Client: The target is the thioredoxin-like fold domain-containing protein from Actinomycetes, with this sequence: MRITVLAVPGCPHAPVVAERLSQALGDRDAEVERIEVEDLEQATRLGMTGSPTVLMDGVDPFAVPGAPASLSCRLYRGPDGRIDGAPSLAELRRVLGDRVPWTTAPLG
The starting nanobody, numbered sequentially along the chain, is: QVQLQESGGGLVQPGGSLRLSCAASGTAFRISALGWYRQAPGKERELVASITSTGRTNYAESVEGRFTISRDNVKNTLYLQMNSLKPEDTAMYYCRDDFYQSWGQGTQVTVSS

A model of the two together, with the target as the first chain:
Amino acid sequence: MRITVLAVPGCPHAPVVAERLSQALGDRDAEVERIEVEDLEQATRLGMTGSPTVLMDGVDPFAVPGAPASLSCRLYRGPDGRIDGAPSLAELRRVLGDRVPWTTAPLG
Amino acid sequence: QVQLQESGGGLVQPGGSLRLSCAASGTAFRISALGWYRQAPGKERELVASITSTGRTNYAESVEGRFTISRDNVKNTLYLQMNSLKPEDTAMYYCRDDFYQSWGQGTQVTVSS
Repeated sequence: MRITVLAVPGCPHAPVVAERLSQALGDRDAEVERIEVEDLEQATRLGMTGSPTVLMDGVDPFAVPGAPASLSCRLYRGPDGRIDGAPSLAELRRVLGDRVPWTTAPLG
Repeated sequence: QVQLQESGGGLVQPGGSLRLSCAASGTAFRISALGWYRQAPGKERELVASITSTGRTNYAESVEGRFTISRDNVKNTLYLQMNSLKPEDTAMYYCRDDFYQSWGQGTQVTVSS
């Protein structure tokens, strides 16, 4: 399973995503990569709707319908209603906990 | 704060072996793709070997069959076992964490008779 973190150069929240992903994954295996997104054309092509954007097998589990590609900071709402620059640990656990083990065939 | 510290370099004769280590702190080590790079004086830094978070490896052609990259996710340490060393392997060796795009300070490997 592959997780991609899309972020602008120097994004202060990309390291926060890494730390939270490590905790949320526990002992599960996943390949994680970071891609730096430097302009809007790249953001559009890769699907970054604000920095950072997290893709799980190419799909944004936090996608907002109609959200445009953007180089701006992305805002995430935590379970307590607070605004954060990265998905909360609880939300990452939820979206990873909803996924079948990495050996399951894709829906389709 | 990410810190990477290489060790294990030194002077060795051709045909000899060395094992490099890279201790990591302040990183989500287990989920990072990691690599060893090297740079000889006046040359560009080049990839030597890489290993993904799940253990898949890739090697430069010049070192394949002689070098082995490995990782210990309990000790947060990356290794490079270098066998059958040649004078052409002389370089400063750097550990890199791809996610944090961070480099260590390097450890010198010198292969000379």
Every structure and every binding outcome discussed here is a computational prediction, not a laboratory measurement. The first candidate puts threonine in place of Ile31, in CDR1, and aspartate in place of Thr54, in CDR2. How does it compare with the starting design?

Consultant: It is expected to be a far weaker binder, so the starting design remains the working design. Ile31 packs against the target's Ala18, Ser22 and Val32, while Thr54 touches Ala30 and hydrogen-bonds to Glu31. With both replaced, the model finds no dependable placement for the binder. A likely reason is polarity and charge: threonine is less greasy than isoleucine, and aspartate brings a negative charge towards Glu31. The two effects cannot be separated.

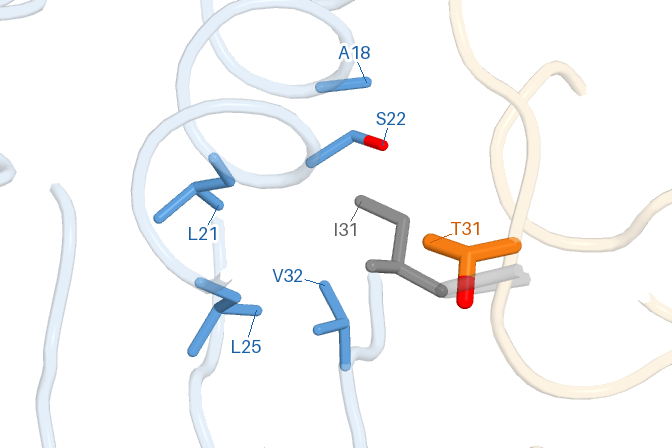
Threonine in place of Ile31 (new side chain orange, old one gray), with the target's Ala18, Leu21, Ser22, Leu25 and Val32 in blue. Dashes in these pictures mark polar contacts in a single prediction; the description keeps to bonds found in a majority of the models.

Client: Next is a single substitution in CDR3, aspartate in place of Phe99. What happens?

Consultant: The candidate scores far below the working design, which stays unchanged. Phe99 lies against the target's Val5, Ala18, Val32, Glu33 and Arg34, and with aspartate there the predicted complex is no longer reliable. The probable cause is a small charged group replacing a large aromatic one on a largely nonpolar patch.

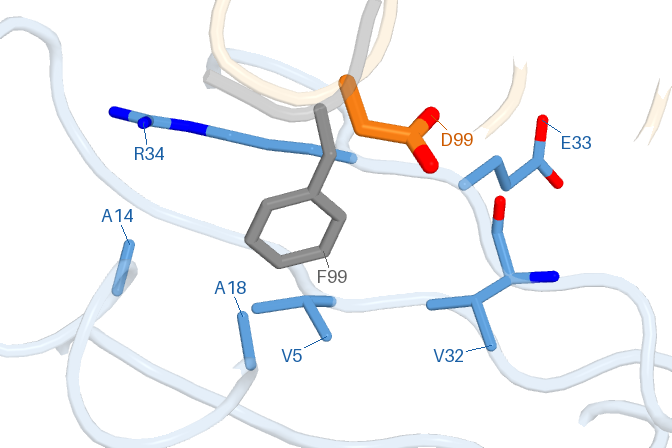
Aspartate in place of Phe99, with the target's Val5, Ala14, Ala18, Val32, Glu33 and Arg34.

Client: Now two neighbours in CDR1 change together: phenylalanine in place of Arg30 and proline in place of Ile31.

Consultant: This pair is predicted to be severely harmful, and neither substitution is kept. In the working design, the Arg30 side chain hydrogen-bonds to the backbone of the target's Ser22 and Gly26, beside the nonpolar contacts of Ile31. The altered loop gives no trustworthy binding mode. Phenylalanine's side chain cannot hydrogen-bond, which may contribute, but proline could be equally to blame.

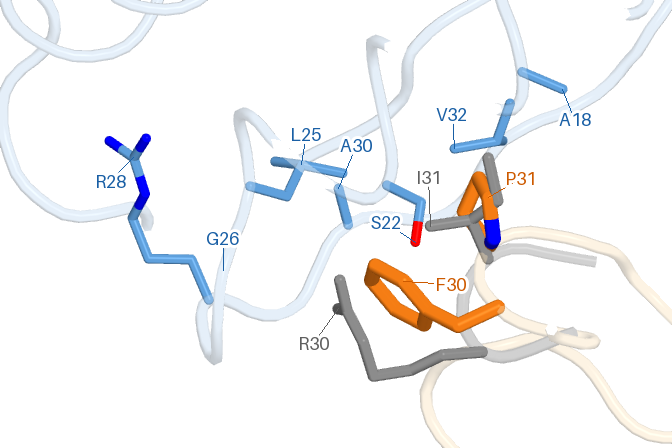
Phenylalanine in place of Arg30 and proline in place of Ile31, near the target's Ala18, Ser22, Leu25, Gly26, Arg28, Ala30 and Val32.

Client: The following candidate carries three substitutions: phenylalanine in place of Ile31, methionine in place of Thr54 and tryptophan in place of Gln101, in CDR3. What does the added bulk do?

Consultant: The modelled interaction becomes much weaker, and the working design is still the starting one. Ile31 and Thr54 keep the contacts already described, and Gln101 packs on the target's Glu36. The triple variant yields no settled interface. Too much volume in a close-fitting surface is one possible explanation, though the trio does not show which residue matters.

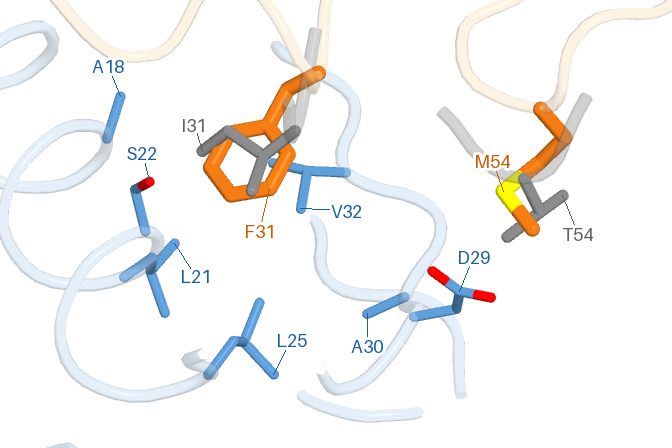
Phenylalanine in place of Ile31 and methionine in place of Thr54, with the target's Ala18, Leu21, Ser22, Leu25, Asp29, Ala30 and Val32.

Client: Consider position 54 alone, with tryptophan in place of Thr54.

Consultant: This one is expected to be a stronger binder, and it becomes the working design. Thr54 gives up its contact with Ala30 and its hydrogen bond to Glu31; Trp54 packs on the target's Glu31 and Glu33 instead. Elsewhere, Tyr100 gains a hydrogen bond to Glu19, and the backbones of Gln1 and Asp98 gain bonds to Glu19 and Arg34. Thr52 and Ser53 lose contacts with Glu31 and Ala30, and Arg56 no longer sits close to the like-charged Arg2. Tryptophan's broad surface probably offers more to pack with than threonine's.

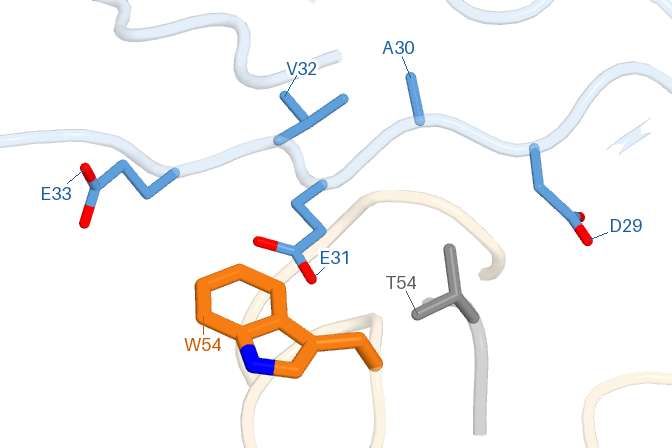
Tryptophan in place of Thr54, with the target's Asp29, Ala30, Glu31, Val32 and Glu33.

Client: On that background, what does tyrosine in place of Arg30 do?

Consultant: It is predicted to be harmful, so Arg30 stays. Arg30 makes only marginal contact with the target's Gly26 and Asp27 in this version of the model, and Tyr30 makes no lasting contact at all. The whole binder also settles in a different pose. Losing arginine's positive charge may matter, but such slight starting contacts do not fully explain the drop.

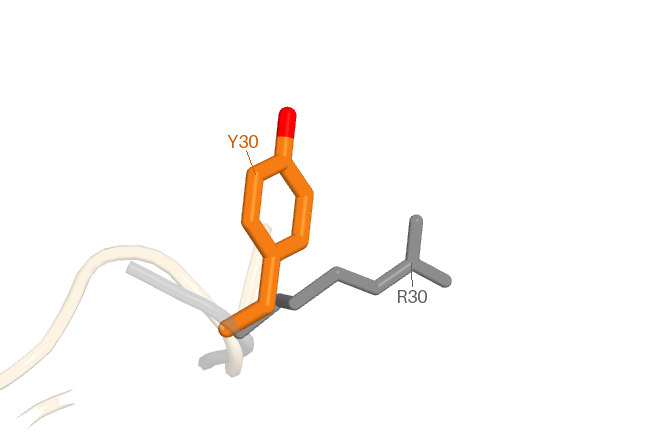
Tyrosine in place of Arg30, with no target residue close enough to be drawn.

Client: Phenylalanine in place of Ile31 returns, this time by itself.

Consultant: The candidate scores far below the working design, and Ile31 is retained. Its contacts with the target's Ala18, Ser22 and Val32 give way to a model with no dependable interface. Since phenylalanine is also nonpolar, its larger size is the likelier problem. This single change is damaging enough that it could account for much of the earlier triple variant's failure, although that was built on a different background.

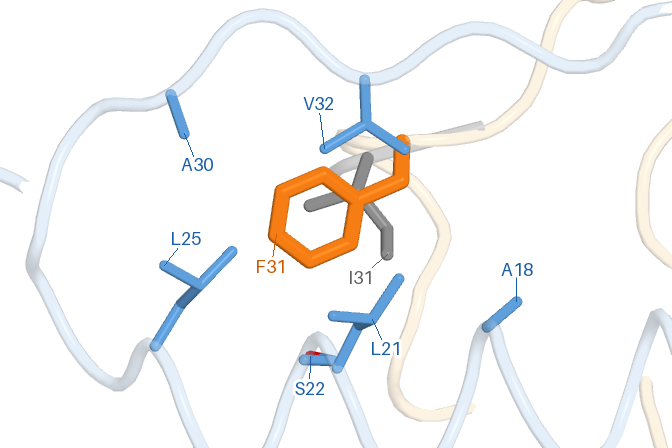
Phenylalanine in place of Ile31, with the target's Ala18, Leu21, Ser22, Leu25, Ala30 and Val32.

Client: What about valine in place of Ser53, in CDR2, together with glutamate in place of Gln101?

Consultant: A much weaker binder is expected, and neither substitution is carried forward. The Ser53 side chain now hydrogen-bonds to the backbone of the target's Val32. Gln101 bonds to the backbone of Gly10 and to Glu36, and packs on Arg34. The changed pair has no convincing placement. Valine cannot replace serine's hydrogen bond, and glutamate puts a negative charge near Glu36; either could be responsible.

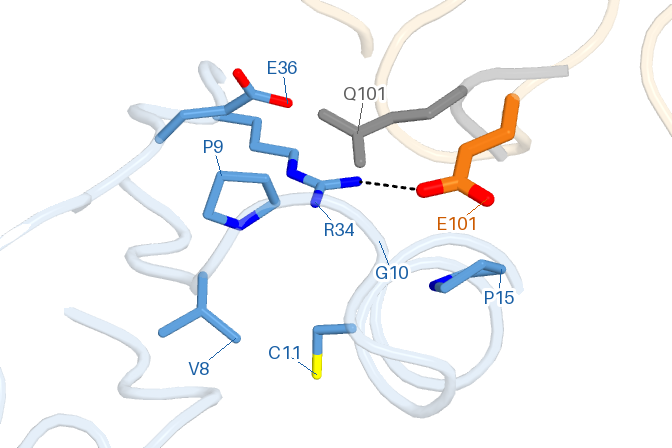
Glutamate in place of Gln101, with the target's Val8, Pro9, Gly10, Cys11, Pro15, Arg34 and Glu36.

Client: Three more changes come together: leucine in place of Gly26 in CDR1, histidine in place of Phe99 and tryptophan in place of Tyr100, both in CDR3.

Consultant: The combination is predicted to be strongly harmful, leaving the working design as it was. The binder's Gly26 has no steady contact with the target. Phe99 packs on Val5, Ala14, Ala18, Val32 and Arg34, with a backbone hydrogen bond to Arg34, while Tyr100 packs on Pro15 and Glu19 and bonds to Glu19. None of this survives in a reliable model. Histidine is more polar than phenylalanine and may suit the nonpolar patch poorly, but the three effects are entangled.

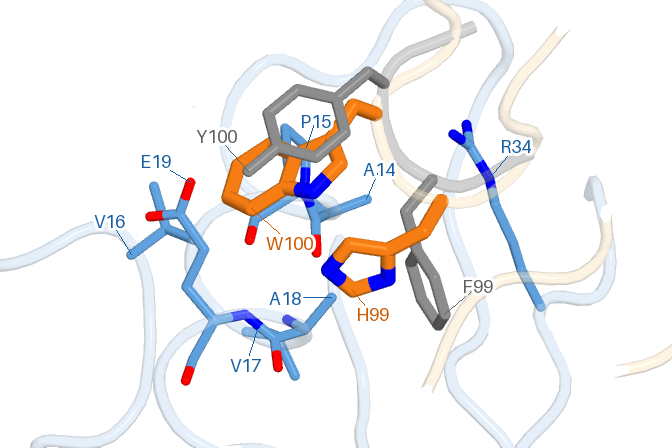
Histidine in place of Phe99 and tryptophan in place of Tyr100, with the target's Ala14, Pro15, Val16, Val17, Ala18, Glu19 and Arg34.

Client: And glutamate in place of Asp98 with proline in place of Phe99, side by side in CDR3?

Consultant: The modelled interaction gets far weaker, so both original residues stay. Asp98 and Phe99 each make a backbone hydrogen bond to the target's Arg34, and Phe99 adds its nonpolar packing. The double variant has no interface the model can commit to. Proline lacks phenylalanine's aromatic ring, a plausible source of the loss, while the part played by glutamate is unknown.

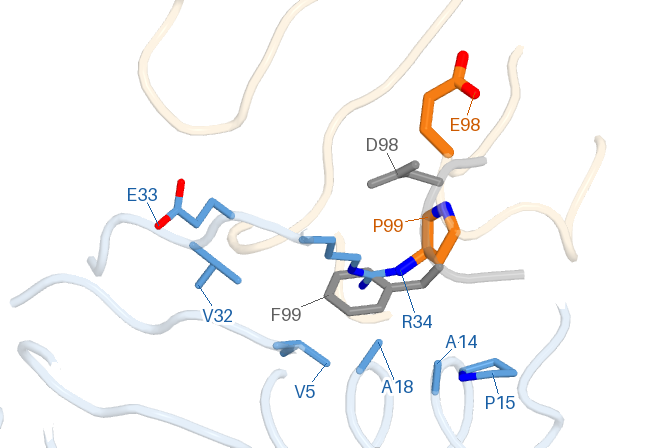
Glutamate in place of Asp98 and proline in place of Phe99, with the target's Val5, Ala14, Pro15, Ala18, Val32, Glu33 and Arg34.

Client: Does arginine in place of Thr52, in CDR2, find a partner among the target's acidic residues?

Consultant: No, and the candidate is expected to be a weaker binder, so Thr52 remains. Neither residue holds a steady contact with the target. The only listed difference is a lost backbone hydrogen bond from the binder's Gln1 to Glu19. The contacts leave the result largely unexplained.

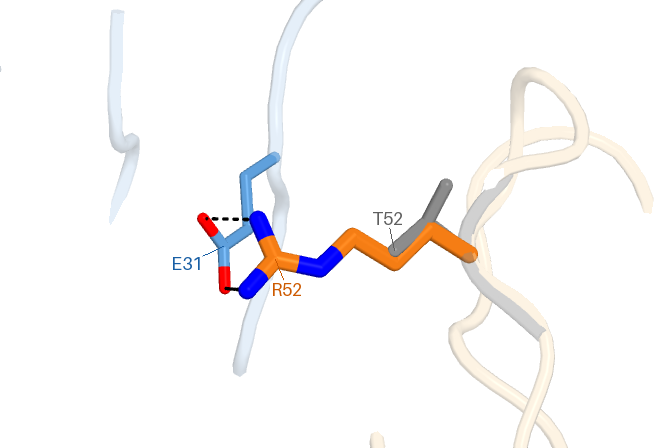
Arginine in place of Thr52, with the target's Glu31.

Client: The next trio is lysine in place of Arg30, valine in place of Ser53 and asparagine in place of Asp98.

Consultant: It scores far below the working design, and all three are dropped. Arg30 contributes little contact here, but the Ser53 side chain bonds to the backbone of the target's Val32, and the backbone of Asp98 bonds to Arg34. The variant loses any dependable pose. Valine's inability to hydrogen-bond is again a reasonable suspect, without proof that it acts alone.

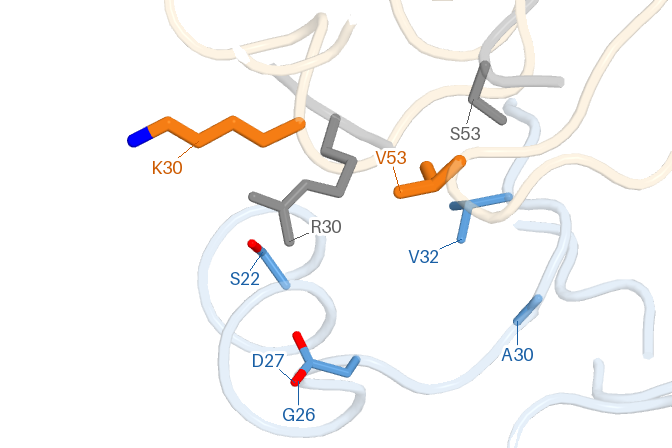
Lysine in place of Arg30 and valine in place of Ser53, with the target's Ser22, Gly26, Asp27, Ala30 and Val32.

Client: Now asparagine in place of Thr27, in CDR1, is joined by tryptophan in place of Phe99.

Consultant: The pair is predicted to be helpful, and both substitutions enter the working design. Thr27 has no steady contact, whereas Asn27 makes a backbone hydrogen bond to the target's Ser22. Trp99 keeps the packing on Val5, Ala14, Ala18, Val32 and Arg34 and adds Glu33, but loses the backbone bond to Arg34. Gln1 also loses its backbone bond to Glu19. Trp99 preserves a large aromatic surface, which fits the result, but the gain cannot be assigned to either change.

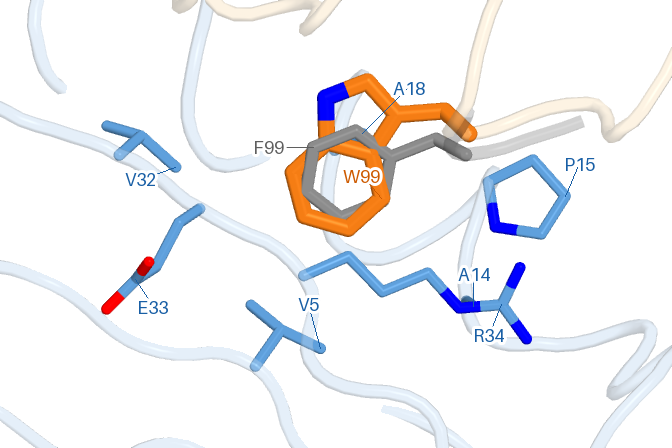
Tryptophan in place of Phe99, with the target's Val5, Ala14, Pro15, Ala18, Val32, Glu33 and Arg34.

Client: With those in place, try valine in place of Ile31 plus glutamate in place of Gln101.

Consultant: The prediction is essentially level with the working design, which is left unchanged. Val31 keeps the target's Ala18, Ser22 and Val32 but drops Leu21. Glu101 keeps its bond to the backbone of Gly10 and gains a salt bridge with Arg34, yet it loses the hydrogen bond to Glu36 and sits near that like charge. Attraction and repulsion may roughly cancel. Since glutamate is tolerated here, valine at position 53 becomes the likelier culprit in the earlier pair, though the background differs.

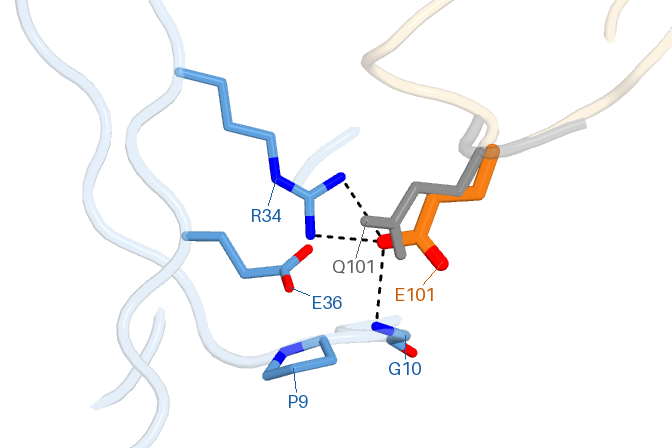
Glutamate in place of Gln101, with the target's Pro9, Gly10, Arg34 and Glu36.

Client: And valine in place of Ile31 alone?

Consultant: That substitution looks harmless, with no clear gain, so the working design still carries Ile31. Val31 retains Ala18, Ser22 and Val32 on the target and loses only Leu21. Asn27 gains packing on Glu19, while Tyr100 loses its packing there. Valine is nonpolar and only slightly smaller than isoleucine, which probably explains the tolerance.

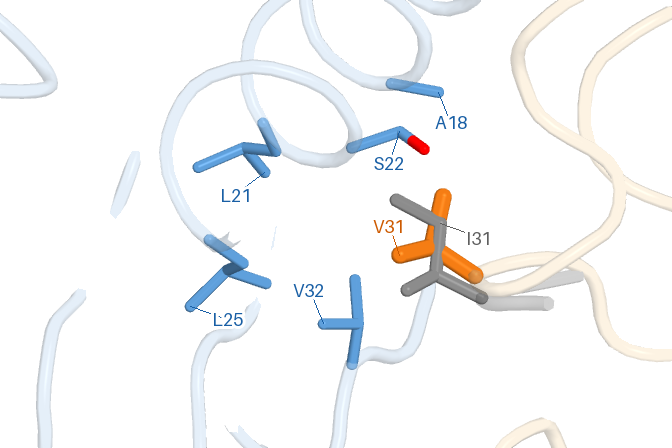
Valine in place of Ile31, with the target's Ala18, Leu21, Ser22, Leu25 and Val32.

Client: What does leucine in place of Tyr100 do?

Consultant: It is expected to be a far weaker binder, and Tyr100 stays. Tyr100 packs on the target's Pro15 and Glu19 and hydrogen-bonds to Glu19; the leucine version has no reliable pose. Leucine is nonpolar but can neither form that bond nor offer an aromatic ring, a likely reason for the loss.

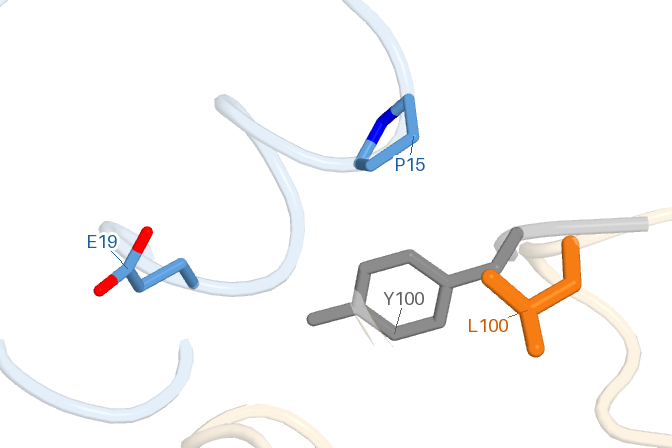
Leucine in place of Tyr100, with the target's Pro15 and Glu19.

Client: Now take a combination: lysine in place of Arg30, valine in place of Ile31 and phenylalanine in place of Trp99.

Consultant: This candidate scores above the working design and replaces it, with all three substitutions kept. Arg30 bonds to the backbone of the target's Gly26 and Arg28; Lys30 bonds to that of Ser22 and Gly26 and also packs on Ser22. Val31 keeps its main contacts, and Phe99 keeps all of Trp99's except Glu33. Valine alone is neutral, so the benefit probably involves lysine, phenylalanine or the combination, but the contacts do not decide between them.

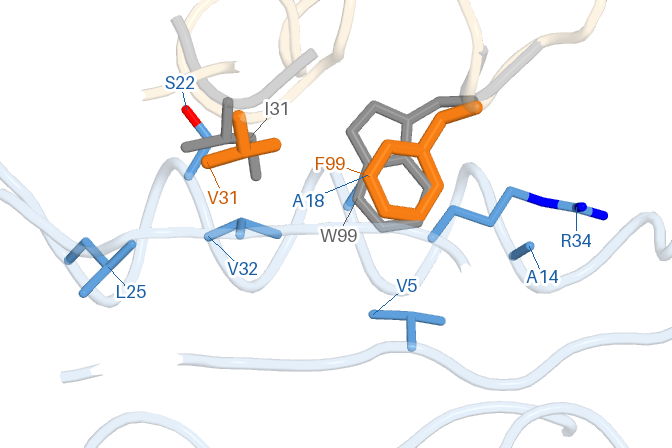
Valine in place of Ile31 and phenylalanine in place of Trp99, with the target's Val5, Ala14, Ala18, Ser22, Leu25, Val32 and Arg34.

Client: So which design is the best overall, and what does this target want from a binder?

Consultant: The last candidate is the best, and it is predicted to bind far more strongly than the start. It carries Asn27, Lys30, Val31 and Trp54, with Phe99 as in the starting design: QVQLQESGGGLVQPGGSLRLSCAASGNAFKVSALGWYRQAPGKERELVASITSWGRTNYAESVEGRFTISRDNVKNTLYLQMNSLKPEDTAMYYCRDDFYQSWGQGTQVTVSS

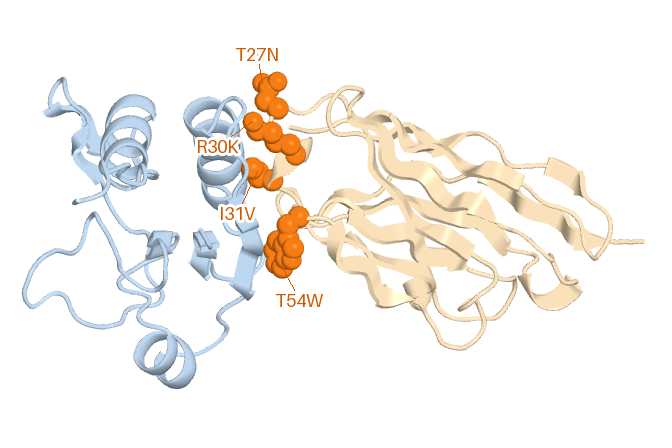
The whole final complex, with the target pale blue, the binder pale orange and the side chains that differ from the start shown as orange spheres.

The predictions favor a nonpolar centre framed by hydrogen bonds. Position 99 needs a large aromatic side chain against the target's Val5, Ala14, Ala18 and Val32: phenylalanine and tryptophan both serve, while aspartate fails alone and histidine and proline fail in combinations. Position 31 wants a compact nonpolar residue, isoleucine or valine; phenylalanine is too much, and threonine and proline appear only in failed pairs.

Tyrosine at 100 both packs and bonds to the target's Glu19, and leucine is no substitute. Tryptophan at 54 is the one clear single-substitution gain, packing over Glu31 and Glu33. Serine at 53 is best kept for its bond to the backbone of Val32, since valine there appears only in failed combinations. At 30, a long, positively charged side chain is favored: lysine is part of the best design, though also of one failed trio, and tyrosine is harmful. Asparagine at 27 arrives with a gain, but its own share is unknown.

Position 101 suits glutamine, and glutamate is tolerated in the later background. Avoid arginine at 52, and treat changes at 98 with caution, because they have been seen only alongside other substitutions.